Biochemist: The target is a PIN domain-containing protein from Methanobrevibacter, with this sequence: MIFLDSSFLIAFFLRTNSNYERASEIFESTIKDETFLISHHVLSEIITMVGRKIDSKASFEVYNFLIYSCKVHTESSKDYNKAINLFVQYDGDLSFVDCLNLAIMESRNISKIASFDDNFDMVKDIERIH

The starting design is a 75-residue minibinder: MSILEMIKDLKAKYPDDDTLQLYVNMMLMSYENGHLEEFVKVVEAAKKEYEERGDNPEALAMIKEILAAGRKELQ

Modelled complex:
């Protein structure tokens, strides 16, 4: 199982993104056989960006697709409590949303993240696919 | 020609169509993950989009071929 970050999904769905071709290569070569995990925060980000870059009809199709194709983790108060402790631990060098993604990954024993955000490289025990 | 080859051909032929590139990557992800029912639904949505646009009959014809092949495989 692999966590799909917003930076990966934005690149994968939007052809004008600078990482579009790299995201397609990663899918084909490395992650296509994985089970995919996202959060509602990731879902919200991709919906917003697709609507901005294409239109709201495209956002509707991406929404329906992602809720079928991925496991969607519902963020709990436990996840938020872990996220704030991680945020303090990293002295705010990771965003709170990045800390929330890490909290979710920890709760599900997931060590792989598809992401173009190199801030995750400061986190031990995480393999960033990029 | 395989379904995977048909999707990749469609992707390569219209690299500047934002909406088509979105659909073909949804097709690739659903098909390669073995989610055939979802794959067919994605292709049906693409067919409806390009029927409503009416501006690319060749892309629509390729989408219809992918849909027919996907429905056969789903049976």
């Amino acid at each position: 199982m692999i966590f799909l970050d917003s930076s990966f999904l934005i690149a994968f769905f939007l052809r004008t993104n600078s990482n579009y071709e790299r995201a397609s290569e990663i899918f084909e070569s490395t992650i296509k056989d994985e089970t995919f995990l996202i959060s509602h925060h990731v879902l919200s980000e991709i919906i917003t960006m697709v609507g901005r870059k294409i239109d709201s009809k495209a956002s509707f199709e991406v929404y329906n697709f992602l809720i079928y194709s991925c496991k969607v983790h519902t963020e709990s108060s436990k996840d938020y409590n872990k996220a704030i402790n991680l945020f303090v631990q990293y002295d705010g060098d990771l965003s709170f949303v990045d800390c929330l993604n890490l909290a979710i990954m920890e709760s599900r024993n997931i060590s792989k993240i598809a992401s173009f955000d190199d801030n995750f490289d400061m986190v031990k025990d995480i393999e960033r696919i990029h | 020609m395989s379904i995977l080859e048909m999707i990749k051909d469609l992707k390569a032929k219209y690299p500047d169509d934002d909406t088509l590139q979105l659909y073909v990557n949804m097709m690739l992800m659903s098909y390669e993950n073995g989610h055939l029912e979802e794959f067919v639904k994605v292709v049906e949505a693409a067919k409806k989009e390009y029927e409503e646009r009416g501006d690319n009959p060749e892309a629509l014809a390729m989408i219809k071929e992918i849909l027919a092949a996907g429905r056969k495989e789903l049976q």

How does it sit on the target?

Structural biologist: All the structures and binding effects here are computed predictions, not experimental measurements. The binder's second helix lays Leu22, Met26 and Met29 across a hydrophobic patch that includes target Phe12, Phe13, Phe27, Val62 and Phe65. Its first helix reaches target Tyr20, Ser24 and Glu28, and its third meets target Phe65 and Tyr68. Binder Asp16 and Asp18 pair with target Arg15.

Biochemist: Suppose Met26 to Tyr were introduced into the binder. What would happen to its binding?

Structural biologist: Met26, in the second helix, rests against target Phe13, Glu61, Val62 and Phe65. Binding would probably weaken greatly. The variant cannot be placed on the target with confidence, so I can only infer that a rigid, bulky ring does not fit where flexible methionine does.

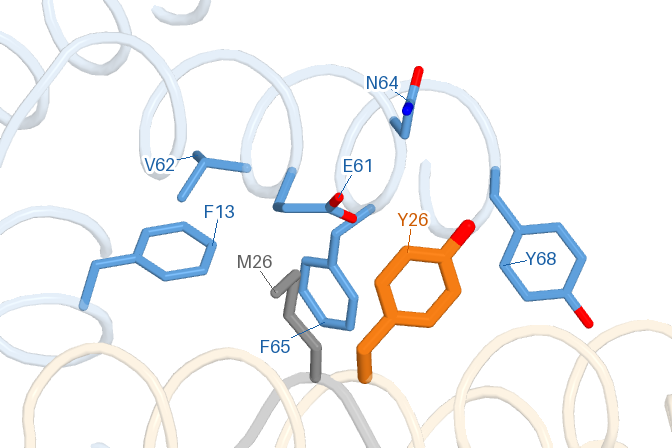
Binder Met26 to Tyr, with the old side chain gray, the new one orange, and target residues including Phe13, Glu61, Val62 and Phe65 blue. Each close-up shows one of several predicted models, with close polar atoms joined by dashes; a bond that most other predictions lack is treated as absent in the text.

Biochemist: Is binding diminished in the Asp16 to Ser variant?

Structural biologist: Asp16, in a loop, holds target Arg15 through a salt bridge and a backbone hydrogen bond. Predicted binding is undiminished. Serine keeps only the backbone bond, which suggests that this salt bridge contributes little. The starting design remains the parent sequence, the one each new variant is built on and compared with.

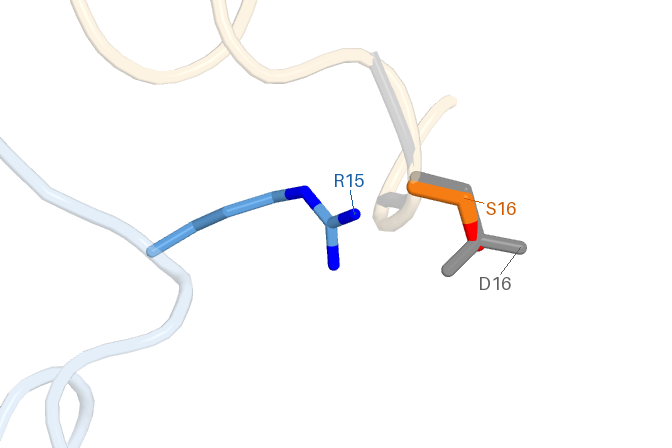
Binder Asp16 to Ser beside target Arg15.

Biochemist: Should Asn33 to Lys be avoided?

Structural biologist: Asn33, in the second helix, only grazes target Lys32, Asp33, Glu34 and Phe36. The substitution boosts predicted binding, so it joins the parent sequence. Lysine lies against target Phe27 and Phe36 and hydrogen bonds to the backbone of target Lys32 and Glu34. Its length probably lets the hydrocarbon portion cover the rings while the amine reaches the loop's carbonyls.

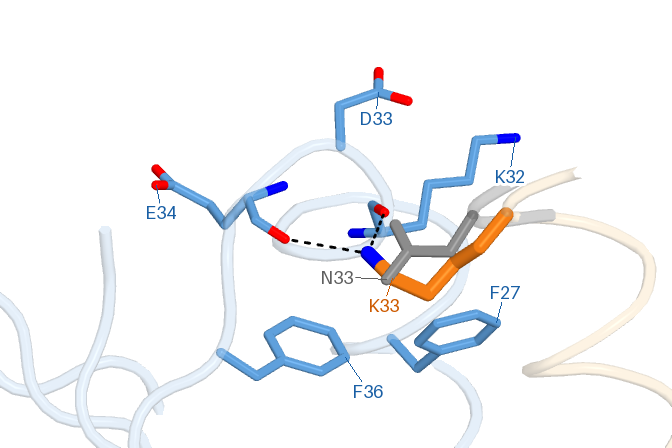
Binder Asn33 to Lys with target Phe27, Lys32, Asp33, Glu34 and Phe36.

Biochemist: What would happen with Met26 to Ile?

Structural biologist: The methionine sits among target Phe13, Glu61, Val62 and Phe65, and replacing it this way would probably change little. Isoleucine touches the same residues, so a compact hydrophobic side chain seems able to serve here. The parent keeps methionine.

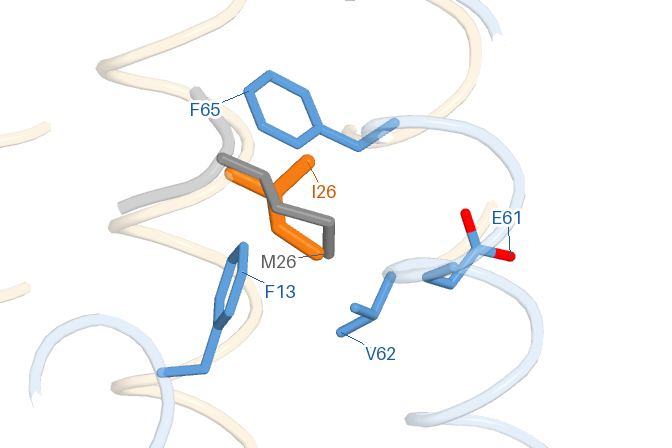
Binder Met26 to Ile amid target Phe13, Glu61, Val62 and Phe65.

Biochemist: Is binding diminished when Met26 to Leu comes with Leu28 to Tyr?

Structural biologist: Met26 occupies that same patch, while Leu28, also in the second helix, just brushes target Phe27 and Glu28. Yes, predicted binding is diminished. Leu26 keeps methionine's partners, and Tyr28 meets target Phe27 and hydrogen bonds to target Glu28. Other contacts shift, with binder Met29 leaving target Phe36, for example. The fit may be disturbed, but neither substitution can be singled out.

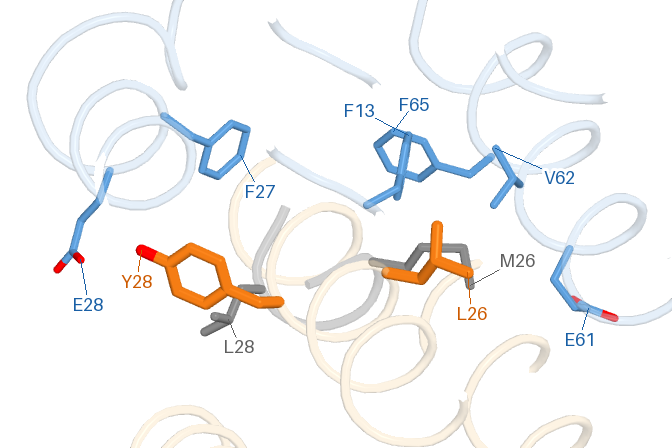
Binder Met26 to Leu and Leu28 to Tyr with target Phe13, Phe27, Glu28 and Phe65.

Biochemist: Should Asp17 to Asn be avoided?

Structural biologist: This loop residue hardly reaches target Arg15. There is no particular need to avoid the change, which is predicted to be neutral. Asparagine stays just as remote, probably explaining why the charge matters little.

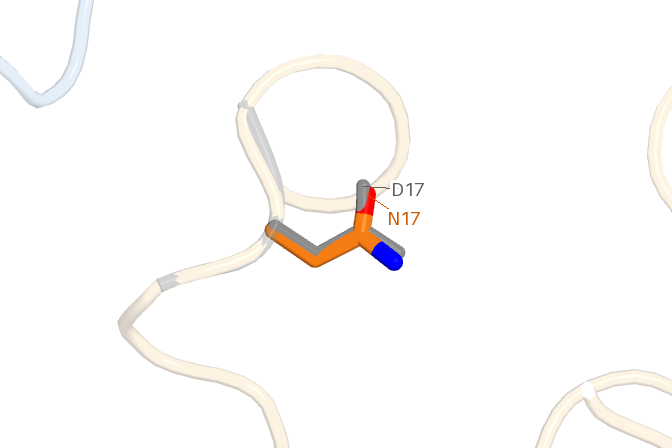
Binder Asp17 to Asn, with no target residue near enough to be drawn.

Biochemist: Suppose Gln21 to Lys and Leu28 to Lys were introduced together. What would happen?

Structural biologist: Gln21, in the second helix, leans on target Arg15 and hydrogen bonds to target Tyr20, while Leu28 skims target Phe27 and Glu28. Binding would probably weaken. The lysines form salt bridges with target Glu21 and Glu28 respectively, but binder Lys11 loses its bond to target Ser24, and binder Val42 leaves target Phe65. Positive charge near target Arg15 may also cost something, though the two substitutions cannot be separated.

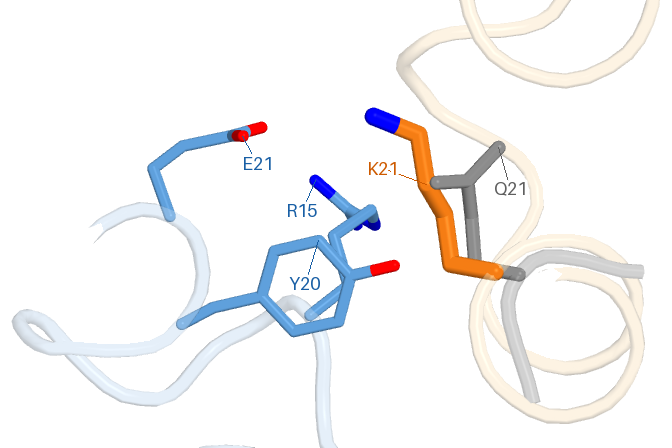
Binder Gln21 to Lys with target Arg15, Tyr20 and Glu21.

Biochemist: Does Asp16 to Asn diminish binding?

Structural biologist: Asp16 has its salt bridge and backbone bond to target Arg15. No, binding is expected to hold steady. Like serine, asparagine retains the backbone bond alone, again suggesting that the charge is dispensable.

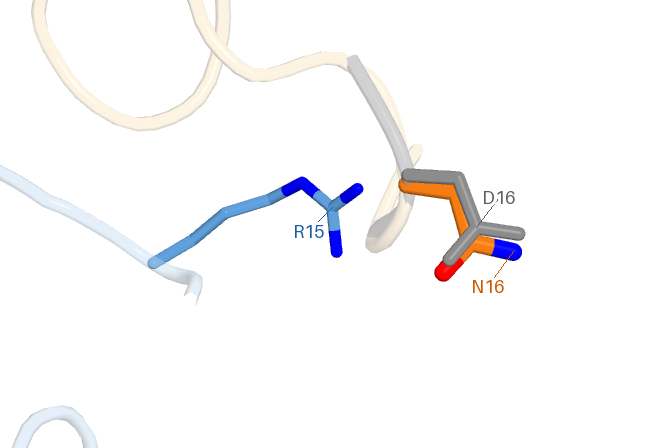
Binder Asp16 to Asn next to target Arg15.

Biochemist: Should the combination of Gln21 to Leu and Glu38 to Gln be avoided?

Structural biologist: Gln21 contacts target Arg15 and Tyr20, and Glu38, in the third helix, lies against target Phe65 and Tyr68. The pair is neutral in the predictions, so it is tolerated but not carried forward. Leu21 still meets target Arg15 but loses the hydrogen bond to target Tyr20. Gln38 adds bonds to target Ser69 and the backbone of target Phe65. Loss and gain may cancel, or both may be small.

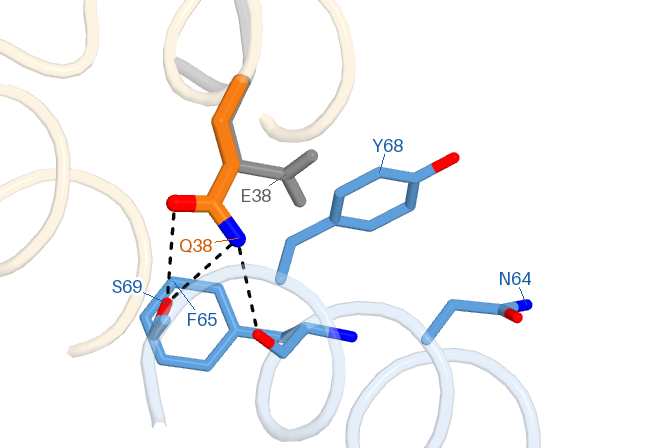
Binder Glu38 to Gln with target Asn64, Phe65, Tyr68 and Ser69.

Biochemist: What would Asp18 to Asn do?

Structural biologist: Asp18, early in the second helix, touches target Ile54 and forms a salt bridge with target Arg15. There would probably be little change at all. Asparagine makes only glancing contact with the target, so the aspartate's interactions appear inessential.

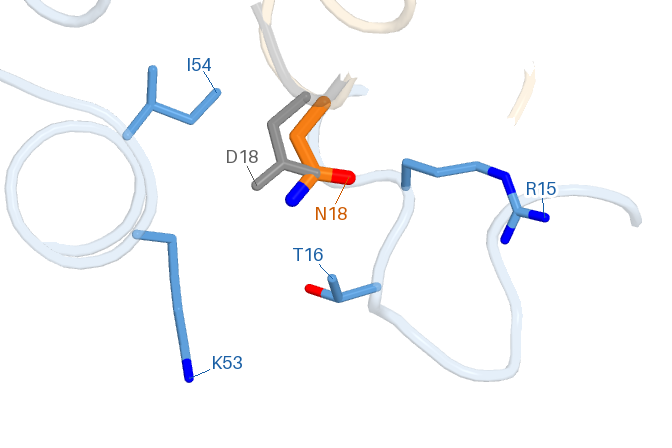
Binder Asp18 to Asn with target Arg15, Thr16, Lys53 and Ile54.

Biochemist: Is binding diminished in the Gln21 to Arg variant?

Structural biologist: Gln21 sits against target Arg15 while bonding to target Tyr20. Yes, the prediction is weaker binding. Arginine keeps both partners and adds a salt bridge to target Glu21, while binder Asp16 loses its bridge to target Arg15. That loss is harmless in other variants, so I suspect the positive charge beside target Arg15. This would fit the lysine and leucine variants too.

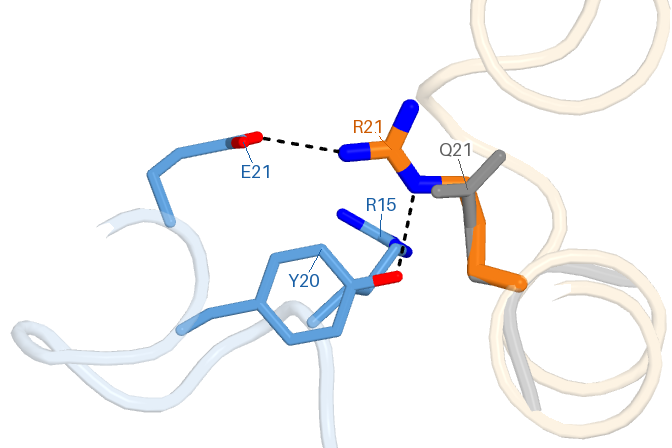
Binder Gln21 to Arg with target Arg15, Tyr20 and Glu21.

Biochemist: Should Asp18 to Phe be avoided?

Structural biologist: Asp18 pairs with target Arg15 and touches target Ile54. The substitution need not be avoided, as its computed effect is neutral. The ring rests on target Arg15 and Thr16, binder Asp16 loses its bonds to that arginine, and binder Lys8 gains a salt bridge to target Glu28. This edge of the interface seems to have room for bulk.

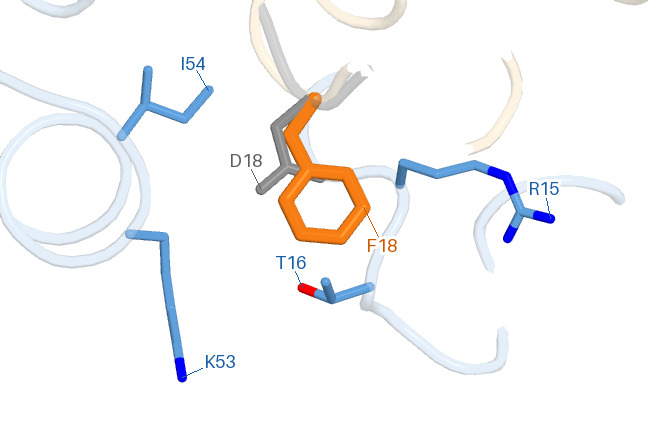
Binder Asp18 to Phe with target Arg15, Thr16, Lys53 and Ile54.

Biochemist: Suppose Glu38 to Gln came with Ala45 to Lys. How would binding respond?

Structural biologist: Both are in the third helix, Glu38 against target Phe65 and Tyr68, and Ala45 scarcely reaching target Glu61. Binding would likely improve, and both enter the parent sequence. Gln38 keeps the aromatic contacts, Lys45 now lies against target Glu61, and binder Lys8 pairs with target Glu28. A more positive helix plausibly suits target Glu61, although neither substitution is tested alone.

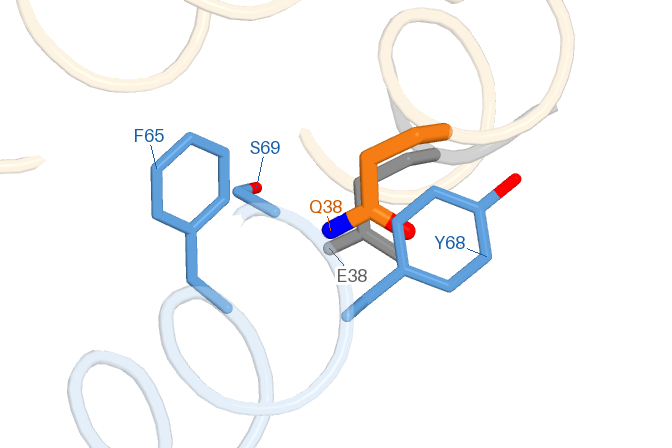
Binder Glu38 to Gln with target Phe65, Tyr68 and Ser69.

Biochemist: Is binding diminished by Asn25 to Gln?

Structural biologist: Asn25, midway along the second helix, touches target Phe12 and hydrogen bonds to its backbone and to target Tyr20. No, predicted binding is enhanced, and Gln25 is carried forward. It keeps the backbone bond, nestles against target Phe12, Phe13 and Tyr20, and now hydrogen bonds to target Ser24. The extra methylene probably fills the space better while preserving an amide.

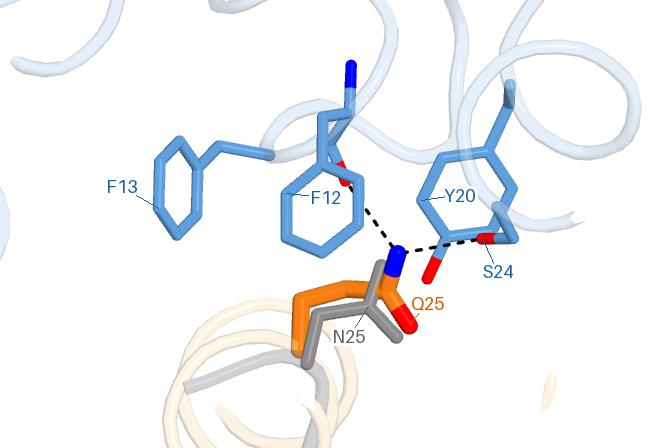
Binder Asn25 to Gln among target Phe12, Phe13, Tyr20 and Ser24.

Biochemist: Should Asp18 to Trp together with Lys33 to Gln be avoided?

Structural biologist: Asp18 meets target Arg15 and Ile54, while Lys33 spans target Phe27 and Phe36 and bonds to the nearby loop backbone. The pair is predicted to be neutral, so it is acceptable, though the parent stays unchanged. Tryptophan covers target Arg15, Thr16 and Ile54, as binder Asp16 loses its bonds to the arginine. Gln33 reproduces lysine's contacts, hinting that reach and hydrogen bonding matter more there than charge.

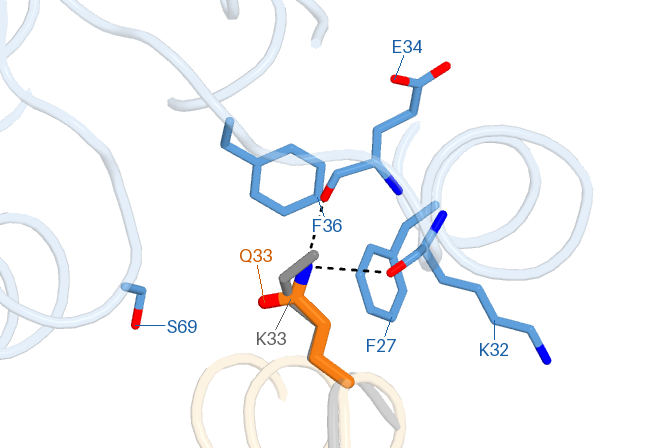
Binder Lys33 to Gln with target Phe27, Lys32, Glu34 and Phe36.

Biochemist: Suppose Gln25 to Tyr were introduced. What then?

Structural biologist: Gln25 sits among target Phe12, Phe13 and Tyr20, bonding to target Ser24 and the Phe12 backbone. Binding would probably weaken sharply. Tyrosine touches the same rings and bonds to target Tyr20, but both of glutamine's hydrogen bonds disappear. Binder Lys11 also loses its hold on target Tyr20, Glu21 and Ser24. The ring is likely too large for this site.

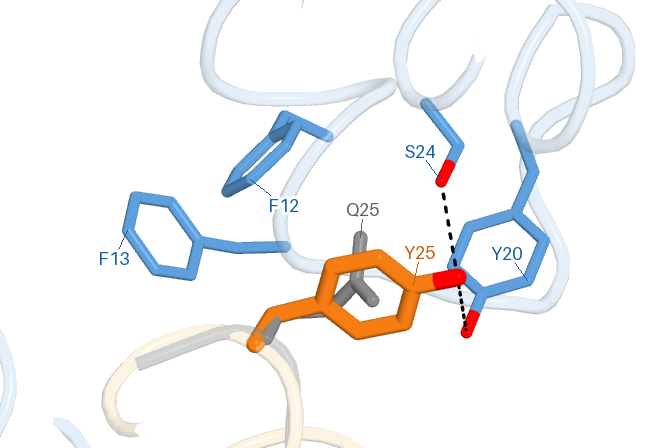
Binder Gln25 to Tyr among target Phe12, Phe13, Tyr20 and Ser24.

Biochemist: Is binding diminished in the variant with Pro15 to Gly and Gln38 to Glu?

Structural biologist: Pro15, in the loop, only brushes target Arg15. In this parent, Gln38 lies on target Phe65 and Tyr68 and bonds to target Ser69 and the Phe65 backbone. No, modelled binding is undiminished. Gly15 gains a backbone bond to target Arg15 as binder Asp16 loses its salt bridge, and Glu38 keeps the packing without the hydrogen bonds. That hints that Lys45 matters more in the earlier pair, but the glycine clouds the comparison.

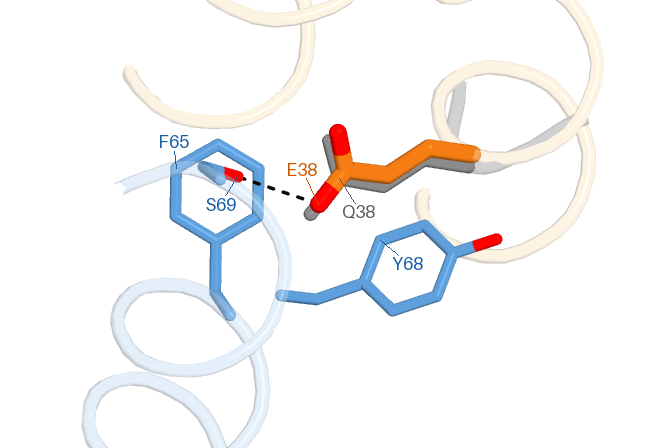
Binder Gln38 to Glu with target Phe65, Tyr68 and Ser69.

Biochemist: Should Lys45 to His be avoided?

Structural biologist: In the parent, Lys45 rests against target Glu61 and forms a salt bridge with it. Histidine need not be avoided, being neutral in the prediction. It keeps the contact and offers a hydrogen bond instead, so either polar partner seems to suit the glutamate. Lysine stays.

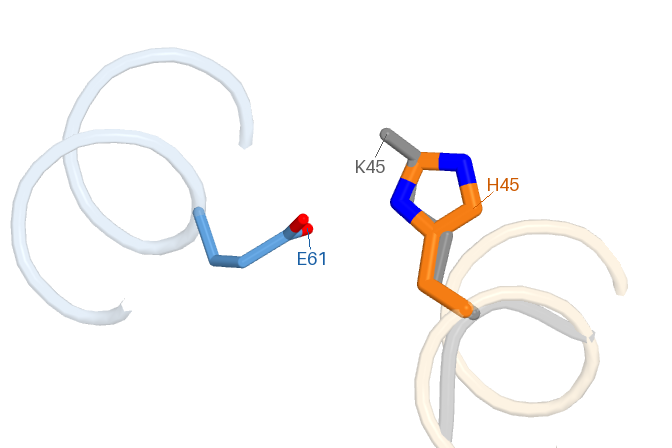
Binder Lys45 to His beside target Glu61.

Biochemist: Which design comes out best overall?

Structural biologist: The one carrying Asn25 to Gln, Asn33 to Lys, Glu38 to Gln and Ala45 to Lys. It is predicted to bind far better than the starting design, with a confidently modelled interface. Its sequence is: MSILEMIKDLKAKYPDDDTLQLYVQMMLMSYEKGHLEQFVKVVEKAKKEYEERGDNPEALAMIKEILAAGRKELQ

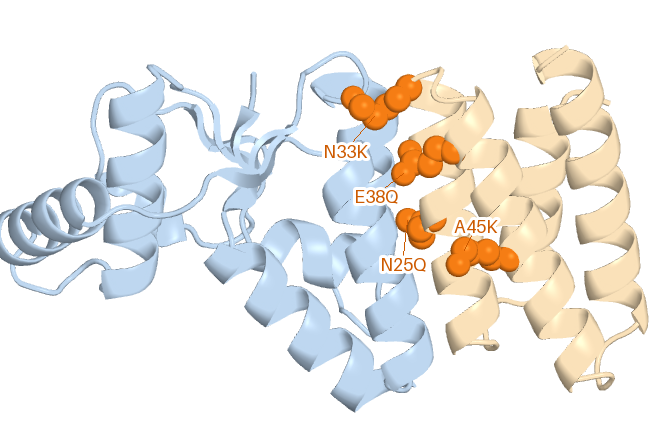
The whole final complex, with the target pale blue, the binder pale orange, and side chains that differ from the start as orange spheres.

Biochemist: So what does this target want from a binder?

Structural biologist: The predictions favor a helix that lays Leu22, Met26 and Met29 on the target's phenylalanine-rich patch, with methionine or isoleucine at binder position 26. Around that core, they favor side chains long enough to pack on rings and also make hydrogen bonds: glutamine at 25, and lysine or perhaps glutamine at 33. On the third helix, they favor Gln38 with Lys45, although glutamate at 38 seems tolerated and histidine at 45 also suits target Glu61. Binder positions 16 to 18 accept every replacement tried, without benefit.

The predictions most strongly disfavor tyrosine at binder positions 25 and 26. They also argue against positive charge at 21, beside target Arg15, and both variants that alter Leu28 fare worse, though each carries a second substitution. An added salt bridge is no guarantee of better predicted binding.